# Editing a minibinder against a gamma-butyrobetaine hydroxylase-like domain

Our target is a gamma-butyrobetaine hydroxylase-like N-terminal domain-containing protein from Pseudomonadota.

Target sequence: MADQQAAAAAPQSLTVHGASRVLEIAFDDGASFRIPFELLRVYSPSAEVQGHGPGQEVLQTGKRDVQITAIEPVGHYAIKPVFSDGHQSGLFTWPYLYRLGRDQESLWQQYLQRLADAGLDRDAPMPAARSGGAGAGGGCGTH

Starting binder: MFKEKSLEVKKIKDGYYIVLYMIDEDGDELEIYIFFPKREPTKEDIIKQLEKRGLLKEFEEFLQ

Predicted complex (target, then binder):
């Protein structure tokens, strides 16, 4: 269930720290988070990453050094970061960013567990055409 | 002291934001997005945000 408190919070500001590769977000409820670009990238709420439903997520690897080269604010409810690997299809709403910031330690451990379960190194190259992942028979609807 | 600086006010459908760009003395690039929902920020609004962050003197040249 979505956190009602996170759904109500809106950011006062965002700071893109290029050298440390973190997005700093100050929310109007007083919460402040520093979220690594890599975490944002591997949890991007795009079909490329999330697939078409539960269990269809595409495990992201090789994103340790990703940069955010631009941010497009969308209304007053979301941003679309442009990542240095060309990914720009993720619409990060304020509640989603709040959740990522609040739960980032847990989400990072879950990501590491997914890598371990798949037998993949965090720094492995992305297998865009990879058929090698165990059980990775994704019928992703890509454009 | 920051070496390169800019300040832009941007309009979006449901409000405004400003973008502060700067490169610090170590070469770190920073972009700060400050949101102003519902109405265009006045000069006073921008001054208050800069003062809050200790950046007024760095950016006052852009407020003319």
């Amino acid at each position: 269930m979505a956190d009602q408190q996170a759904a109500a919070a809106a950011p006062q500001s965002l700071t893109v720290h290029g050298a440390s590769r973190v997005l700093e977000i100050a929310f109007d409820d007083g919460a402040s988070f520093r979220i690594p670009f890599e975490l944002l990238r591997v949890y991007s709420p795009s079909a490329e990453v999330q697939g078409h439903g539960p269990g269809q997520e595409v495990l992201q690897t090789g994103k340790r050094d990703v940069q955010i080269t631009a941010i497009e604010p969308v209304g007053h409810y979301a941003i679309k970061p442009v990542f240095s690997d060309g990914h720009q299809s993720g619409l990060f709403t304020w509640p989603y960013l709040y959740r990522l910031g609040r739960d980032q330690e847990s989400l990072w451990q879950q990501y590491l567990q997914r890598l371990a379960d798949a037998g993949l190194d965090r720094d492995a190259p992305m297998p865009a055409a990879r058929s090698g992942g165990a059980g990775a028979g994704g019928g992703c609807g890509t454009h | 002291m920051f070496k390169e600086k800019s300040l832009e006010v941007k309009k979006i459908k449901d409000g405004y934001y400003i973008v502060l760009y700067m490169i610090d003395e170590d070469g770190d690039e920073l972009e700060i997005y400050i949101f102003f929902p519902k109405r265009e920020p006045t000069k006073e609004d921008i001054i208050k945000q800069l003062e809050k962050r200790g950046l007024l003197k760095e950016f006052e040249e852009f407020l003319q």

Every structure and binding effect here is a computational prediction, and none is an experimental measurement.

## D14T, E29K, F35Y and K52R

In the starting design, our template, the binder's third strand pairs with a target strand. On it, Glu29 hydrogen-bonds backbone to backbone with target Gly18. Phe35 does likewise with Gln12 and rests against Pro11, Ser13, Leu14, Pro73 and Trp94. Binder Asp14 and Lys52 graze target His76 and Gln12, respectively.

The predicted hold on the target is much weaker, and no reliable binding arrangement emerges. Tyrosine's hydroxyl may suit that largely nonpolar patch poorly, but four swaps share the blame.

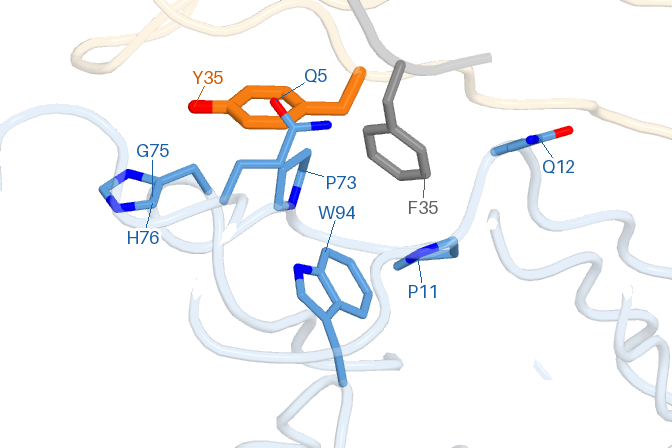
F35Y near target Pro11, Pro73 and Trp94, with the old side chain gray, the new one orange and target residues blue. Only one of the repeated predictions is pictured each time, with dashes for its possible hydrogen bonds; the text follows the consensus of the predictions, so the two can differ.

## I12M, L30Y, I32L and Y33M

On the binder's first strand, Ile12 touches target His76. On its third, Leu30 meets His17, Ile32 meets Thr15, and Tyr33 meets Ile71 while pairing with the Leu14 backbone.

This set is predicted to be unfavorable for binding. Both methionines find nonpolar contacts and Tyr30 keeps His17, but Leu32 only skims the target. Losing isoleucine's strand-friendly branching may contribute.

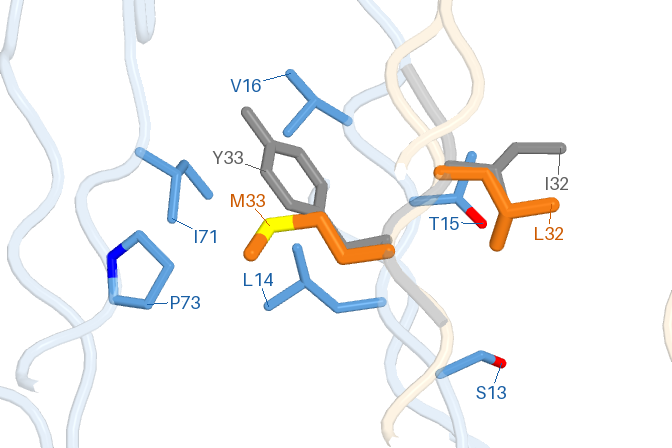
Y33M and I32L beside target Leu14, Thr15, Ile71 and Pro73.

## I12V and Y16W

Binder Ile12 and Tyr16, on neighboring strands, both reach target His76, the tyrosine through a hydrogen bond involving backbone.

The modelled complex binds about as tightly as the template, which we keep. Val12 only brushes target Pro73 and Gly75, and Trp16 makes no lasting contact, so the original His76 contacts seem dispensable.

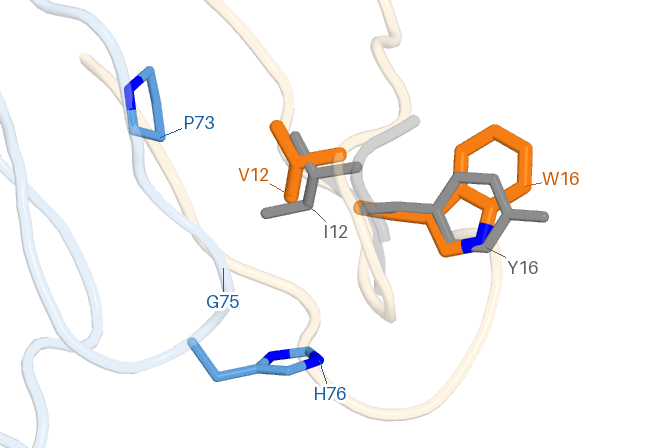
I12V and Y16W near target Pro73, Gly75 and His76.

## M1G and Y33F

Binder Met1 has no regular contact with the target. Tyr33, in the paired strand, lies against target Ile71.

Here we get a predicted affinity gain, and this variant becomes the template. Phe33 keeps the backbone bond to target Leu14 and now nestles against Leu14, Ile71 and Pro73. Removing the hydroxyl plausibly suits this hydrophobic patch, although M1G comes along and could contribute.

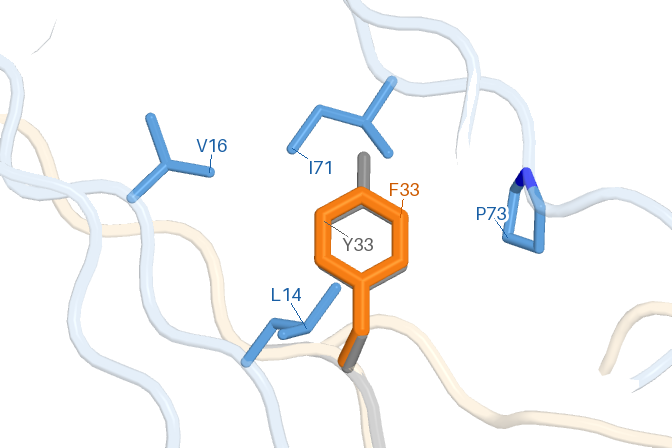
Y33F among target Leu14, Val16, Ile71 and Pro73.

## E31V, F33H, I34H and F35H

All four swaps lie in the binder's third strand. Glu31 pairs with and leans on target Val16, Ile34 grazes Gln12 and Ser13, and the phenylalanines cover the surface from Ile71 to Trp94.

Against the template, this variant loses heavily on predicted affinity and has no dependable placement. Histidine is smaller and more polar than phenylalanine, so a ring alone is probably not enough here.

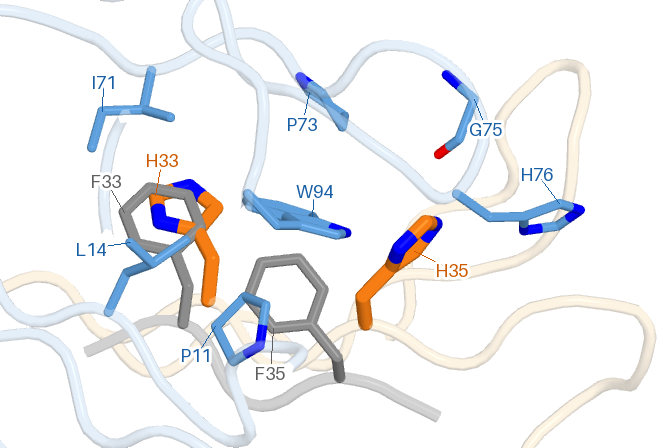
F35H and F33H near target Pro11, Leu14, Ile71, Pro73 and Trp94.

## L30Y, F33K, K52E and R53Q

Binder Leu30 touches target Thr15 and His17, and Phe33 fills its hydrophobic patch. From the binder's helix, Lys52 brushes target Gln12 and Arg53 hydrogen-bonds to Ser13.

The binder's computed hold is far weaker, and its position becomes uncertain. Burying lysine's charge is a likely cost, though the arginine's hydrogen bond is also at stake.

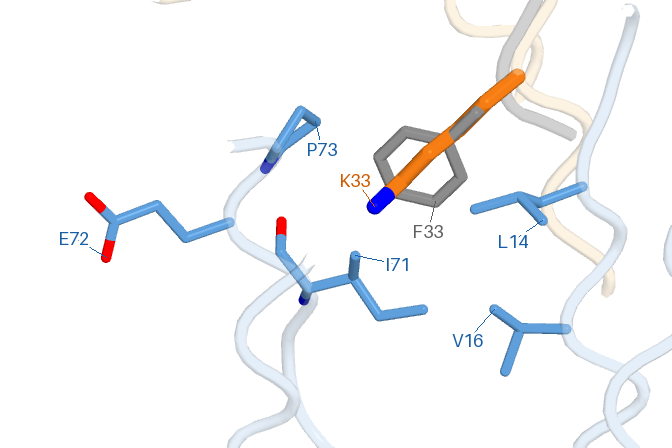
F33K, with the variant laid onto the template's pose, near target Leu14, Ile71 and Pro73.

## L30I and E31L

These neighbors point to opposite faces of the binder strand, Leu30 toward target Thr15 and His17, and Glu31 toward Val16.

The pair is unfavorable for predicted binding. Leu31 preserves both the backbone bond and the contact with Val16, and binder Asp28 gains a hydrogen bond to the target's Gly18 backbone. But Ile30 loses His17 and only skims Thr15 and Val16, which may be a cost in this setting.

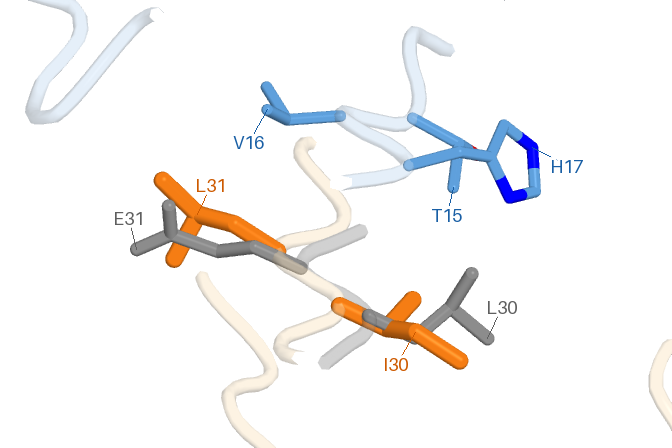
E31L and L30I beside target Thr15, Val16 and His17.

## I23V and E31L

Ile23 sits in the binder's second strand, without steady target contact. Glu31 again starts against target Val16.

This complex is predicted to bind far less tightly than the template. Val23 stays off the target and Leu31 keeps its Val16 interactions, so the contacts leave the loss unexplained.

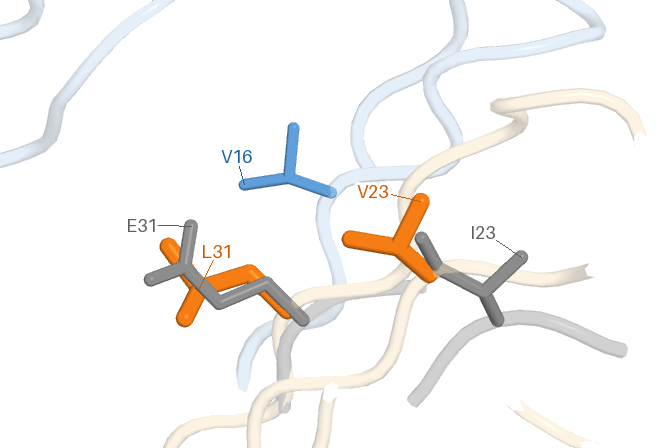
E31L and I23V, with target Val16.

## I12E, D14E, E31Y and I32F

Binder Ile12 rests on target Gly75, and loop residue Asp14 grazes Gly75 and His76. Glu31 and Ile32 meet target Val16 and Thr15.

The result is a large predicted affinity loss. The new glutamates make only glancing contacts, and the strand slips by two residues: binder Tyr31 now pairs with target Leu14, and Glu29 with Val16. Tyr31 also reaches Ile71, while Phe32 meets Ser13. The bulky rings may favor this other alignment, which gives up the contacts at target Gly18 and Ala19.

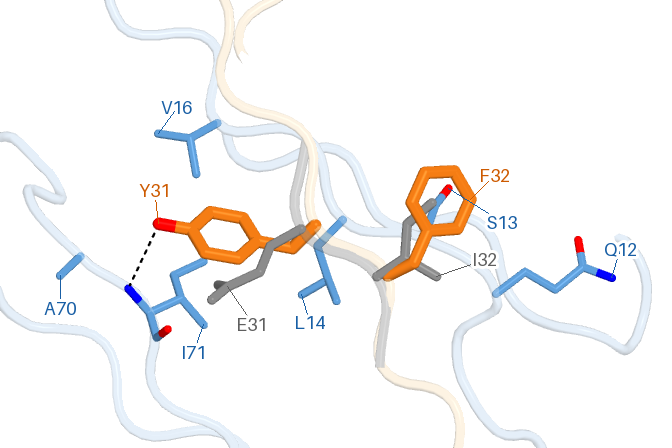
E31Y and I32F, with the old binder laid onto the new pose, near target Ser13, Leu14, Val16 and Ile71.

## K13E and E31L

Lys13, in a binder loop, has no consistent partner on the target, while Glu31 pairs with target Val16.

Against the template, the variant loses badly on computed affinity. Glu13 brushes target Gly75 and His76, and Leu31 holds on to Val16. Nothing in these contacts accounts for such a drop.

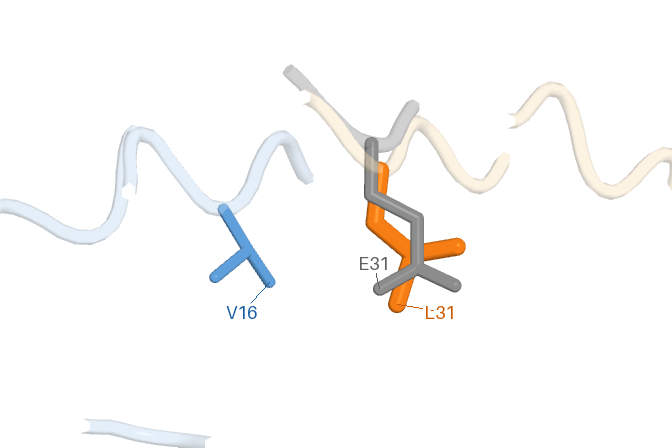
E31L next to target Val16.

## E31R and P37V

Binder Glu31 lies against target Val16, and Pro37, just past the strand, lightly touches His76.

The predicted hold is much weaker. The binder shifts, Arg31 only grazes Val16, and Val37 leaves the target. The backbone bonds to target Val16 and Gly18 disappear, so disrupted strand pairing is a likely cause, though either swap could trigger it.

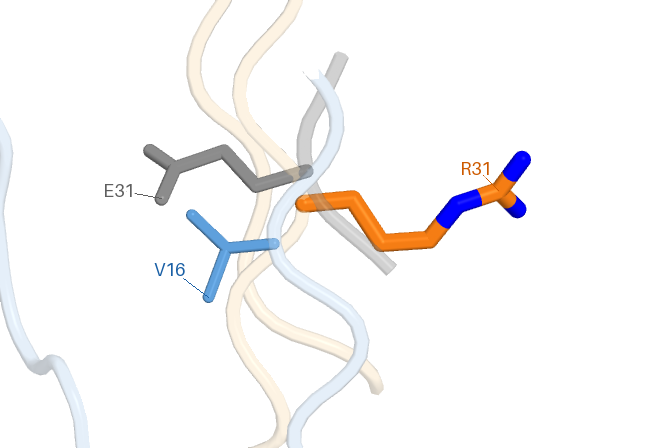
E31R next to target Val16.

## E29P and P37L

Binder Glu29 pairs with the backbone of target Gly18, and Pro37 skims His76.

These swaps are strongly unfavorable for modelled binding. Pro29 moves against target Ala19, Leu37 makes no steady contact, and the pairing realigns, with binder Leu30 bonding to Gly18 and Ile32 to Val16. Proline has no backbone NH to donate, which could explain the rearrangement.

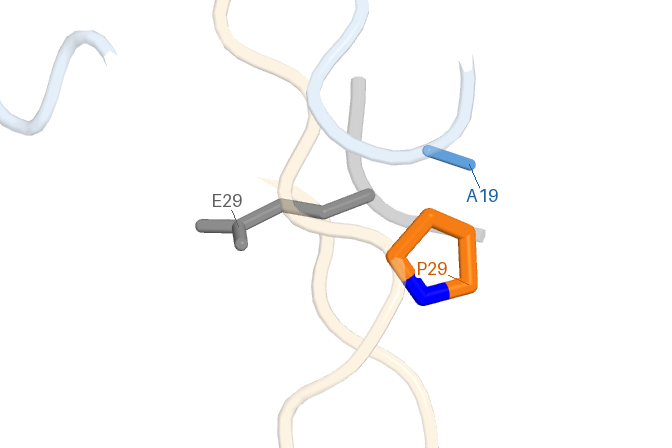
E29P beside target Ala19.

## D28P, E29D, I32L and F35G

Along the binder strand, Asp28 touches target Ala19, Glu29 pairs with Gly18, Ile32 meets Thr15, and Phe35 covers the patch around Trp94.

The complex is expected to bind far less tightly than the template, and no trustworthy arrangement is found. Glycine removes the whole ring, and all four replacements are generally poorer strand formers, so packing and shape may both suffer.

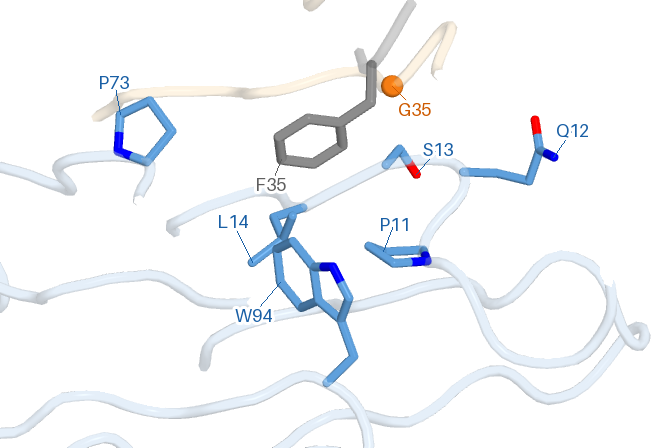
F35G near target Pro11, Leu14, Pro73 and Trp94.

## K13E, L20I, L30I and E31L

Binder Lys13 and second-strand Leu20 have no steady target contacts. Leu30 touches target Thr15 and His17, and Glu31 meets Val16.

Predicted affinity rises, and all four swaps enter the template. Glu13 now rests against target His76, Ile30 skims Thr15 and Val16, and Leu31 keeps its Val16 interactions.

Notice that E31L loses when paired with either K13E or L30I alone. The only new swap is L20I, which stays off the target and might adjust the binder's own sheet. But the other three have not appeared together either, so the credit belongs to the combination.

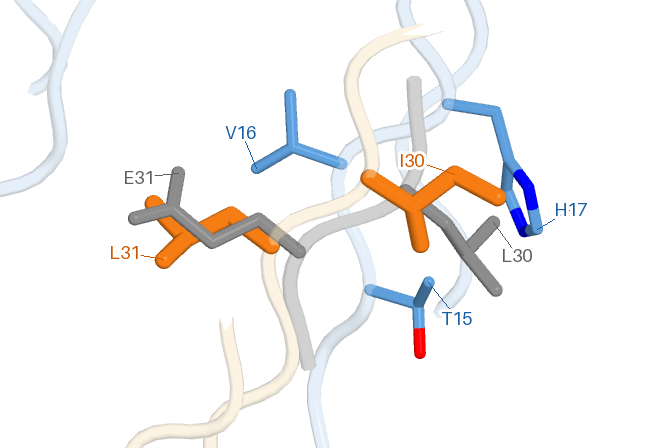
E31L and L30I alongside target Thr15, Val16 and His17.

## F2Y and F36Y

Neither binder Phe2, near the chain's start, nor Phe36, in the third strand, regularly touches the target.

Against the template, this variant loses by a wide margin on predicted affinity. The tyrosines also stay off the target, so contacts offer no explanation. Their hydroxyls might disturb the binder's own packing.

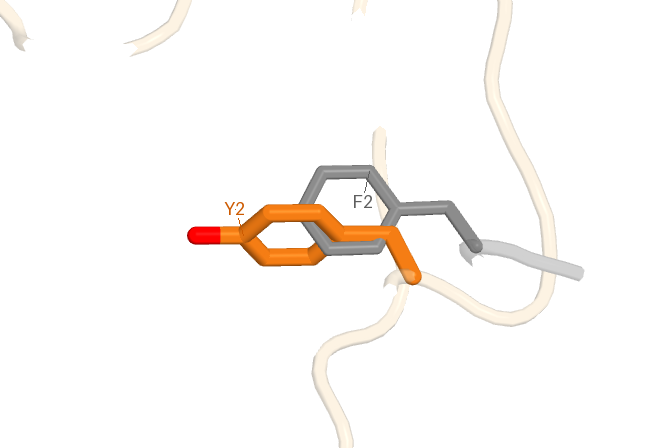
F2Y, with no target residue close enough to be drawn.

## E13A, D14Q, D28S and I32R

In the binder loop, Glu13 touches target His76 and Asp14 grazes it. Asp28 contacts target Ala19 and hydrogen-bonds to its backbone, while Ile32 meets Thr15.

The computed hold is far weaker, with no convincing placement. Three acidic side chains go and a long, charged one replaces a compact hydrophobic one, so we cannot single out a cause.

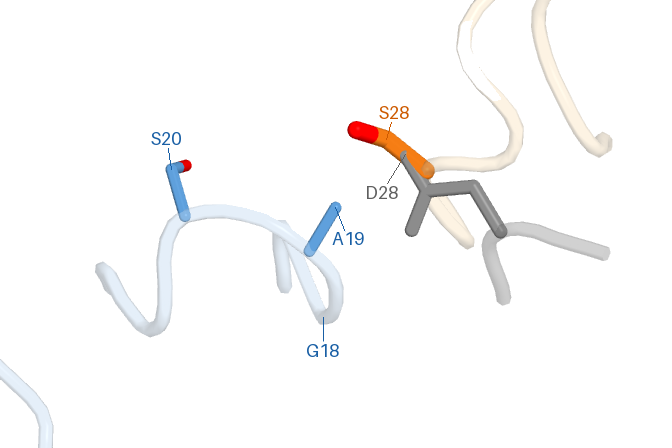
D28S near target Gly18, Ala19 and Ser20.

## I12L, G15V, Y17K and F33I

Binder Ile12 touches target Pro73 and Gly75 and hydrogen-bonds to His76, which second-strand Gly15 grazes. Tyr17 rests on Pro73, and Phe33 spans Leu14, Ile71 and Pro73.

This set is predicted to be very unfavorable for binding. Val15 gains contact with His76, but Leu12 and Lys17 only brush the target, and Ile33 reaches just Leu14. Uncovering Ile71 and Pro73 probably costs hydrophobic contact.

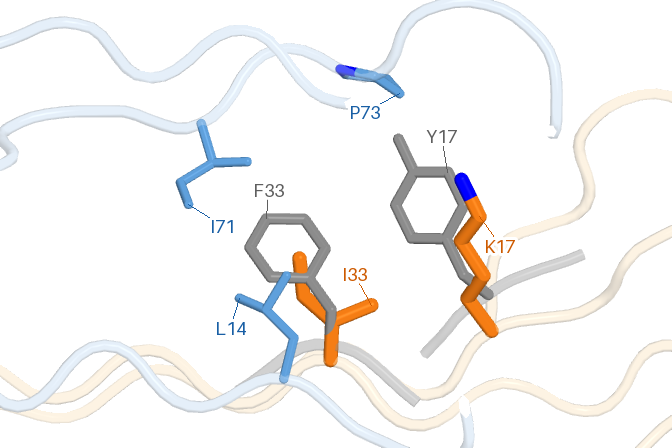
F33I and Y17K near target Leu14, Ile71 and Pro73.

## What the target wants

The best design carries M1G, K13E, L20I, L30I, E31L and Y33F. Its predicted binding is far better than the starting binder's, and its interface is modelled with confidence.

Final binder: GFKEKSLEVKKIEDGYYIVIYMIDEDGDEILIFIFFPKREPTKEDIIKQLEKRGLLKEFEEFLQ

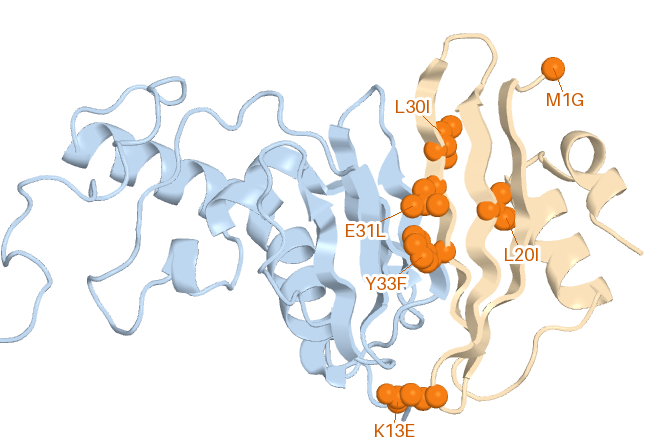
The whole final complex, with the target pale blue, the binder pale orange and side chains that differ from the start as orange spheres.

The predictions favor a binder strand whose positions 29, 31, 33 and 35 pair with the backbones of target Gly18, Val16, Leu14 and Gln12. They favor phenylalanine at 33, over Leu14, Ile71 and Pro73, and at 35, against Pro11, Leu14 and Trp94. Isoleucine at 32 suits Thr15. Leucine at 31 fits Val16, but comes out ahead only together with binder Glu13, Ile20 and Ile30.

Around this strand, the favored design keeps Ile12 and Tyr17 on target Pro73, Glu13 at His76, Asp28 at Ala19, and Arg53 bonded to Ser13.

The predictions argue against polar or small side chains at 33 and 35, proline in the paired strand, and bulky or positively charged replacements at 31 and 32. These lessons come from combined swaps, and even conservative changes away from the interface can carry a large predicted cost.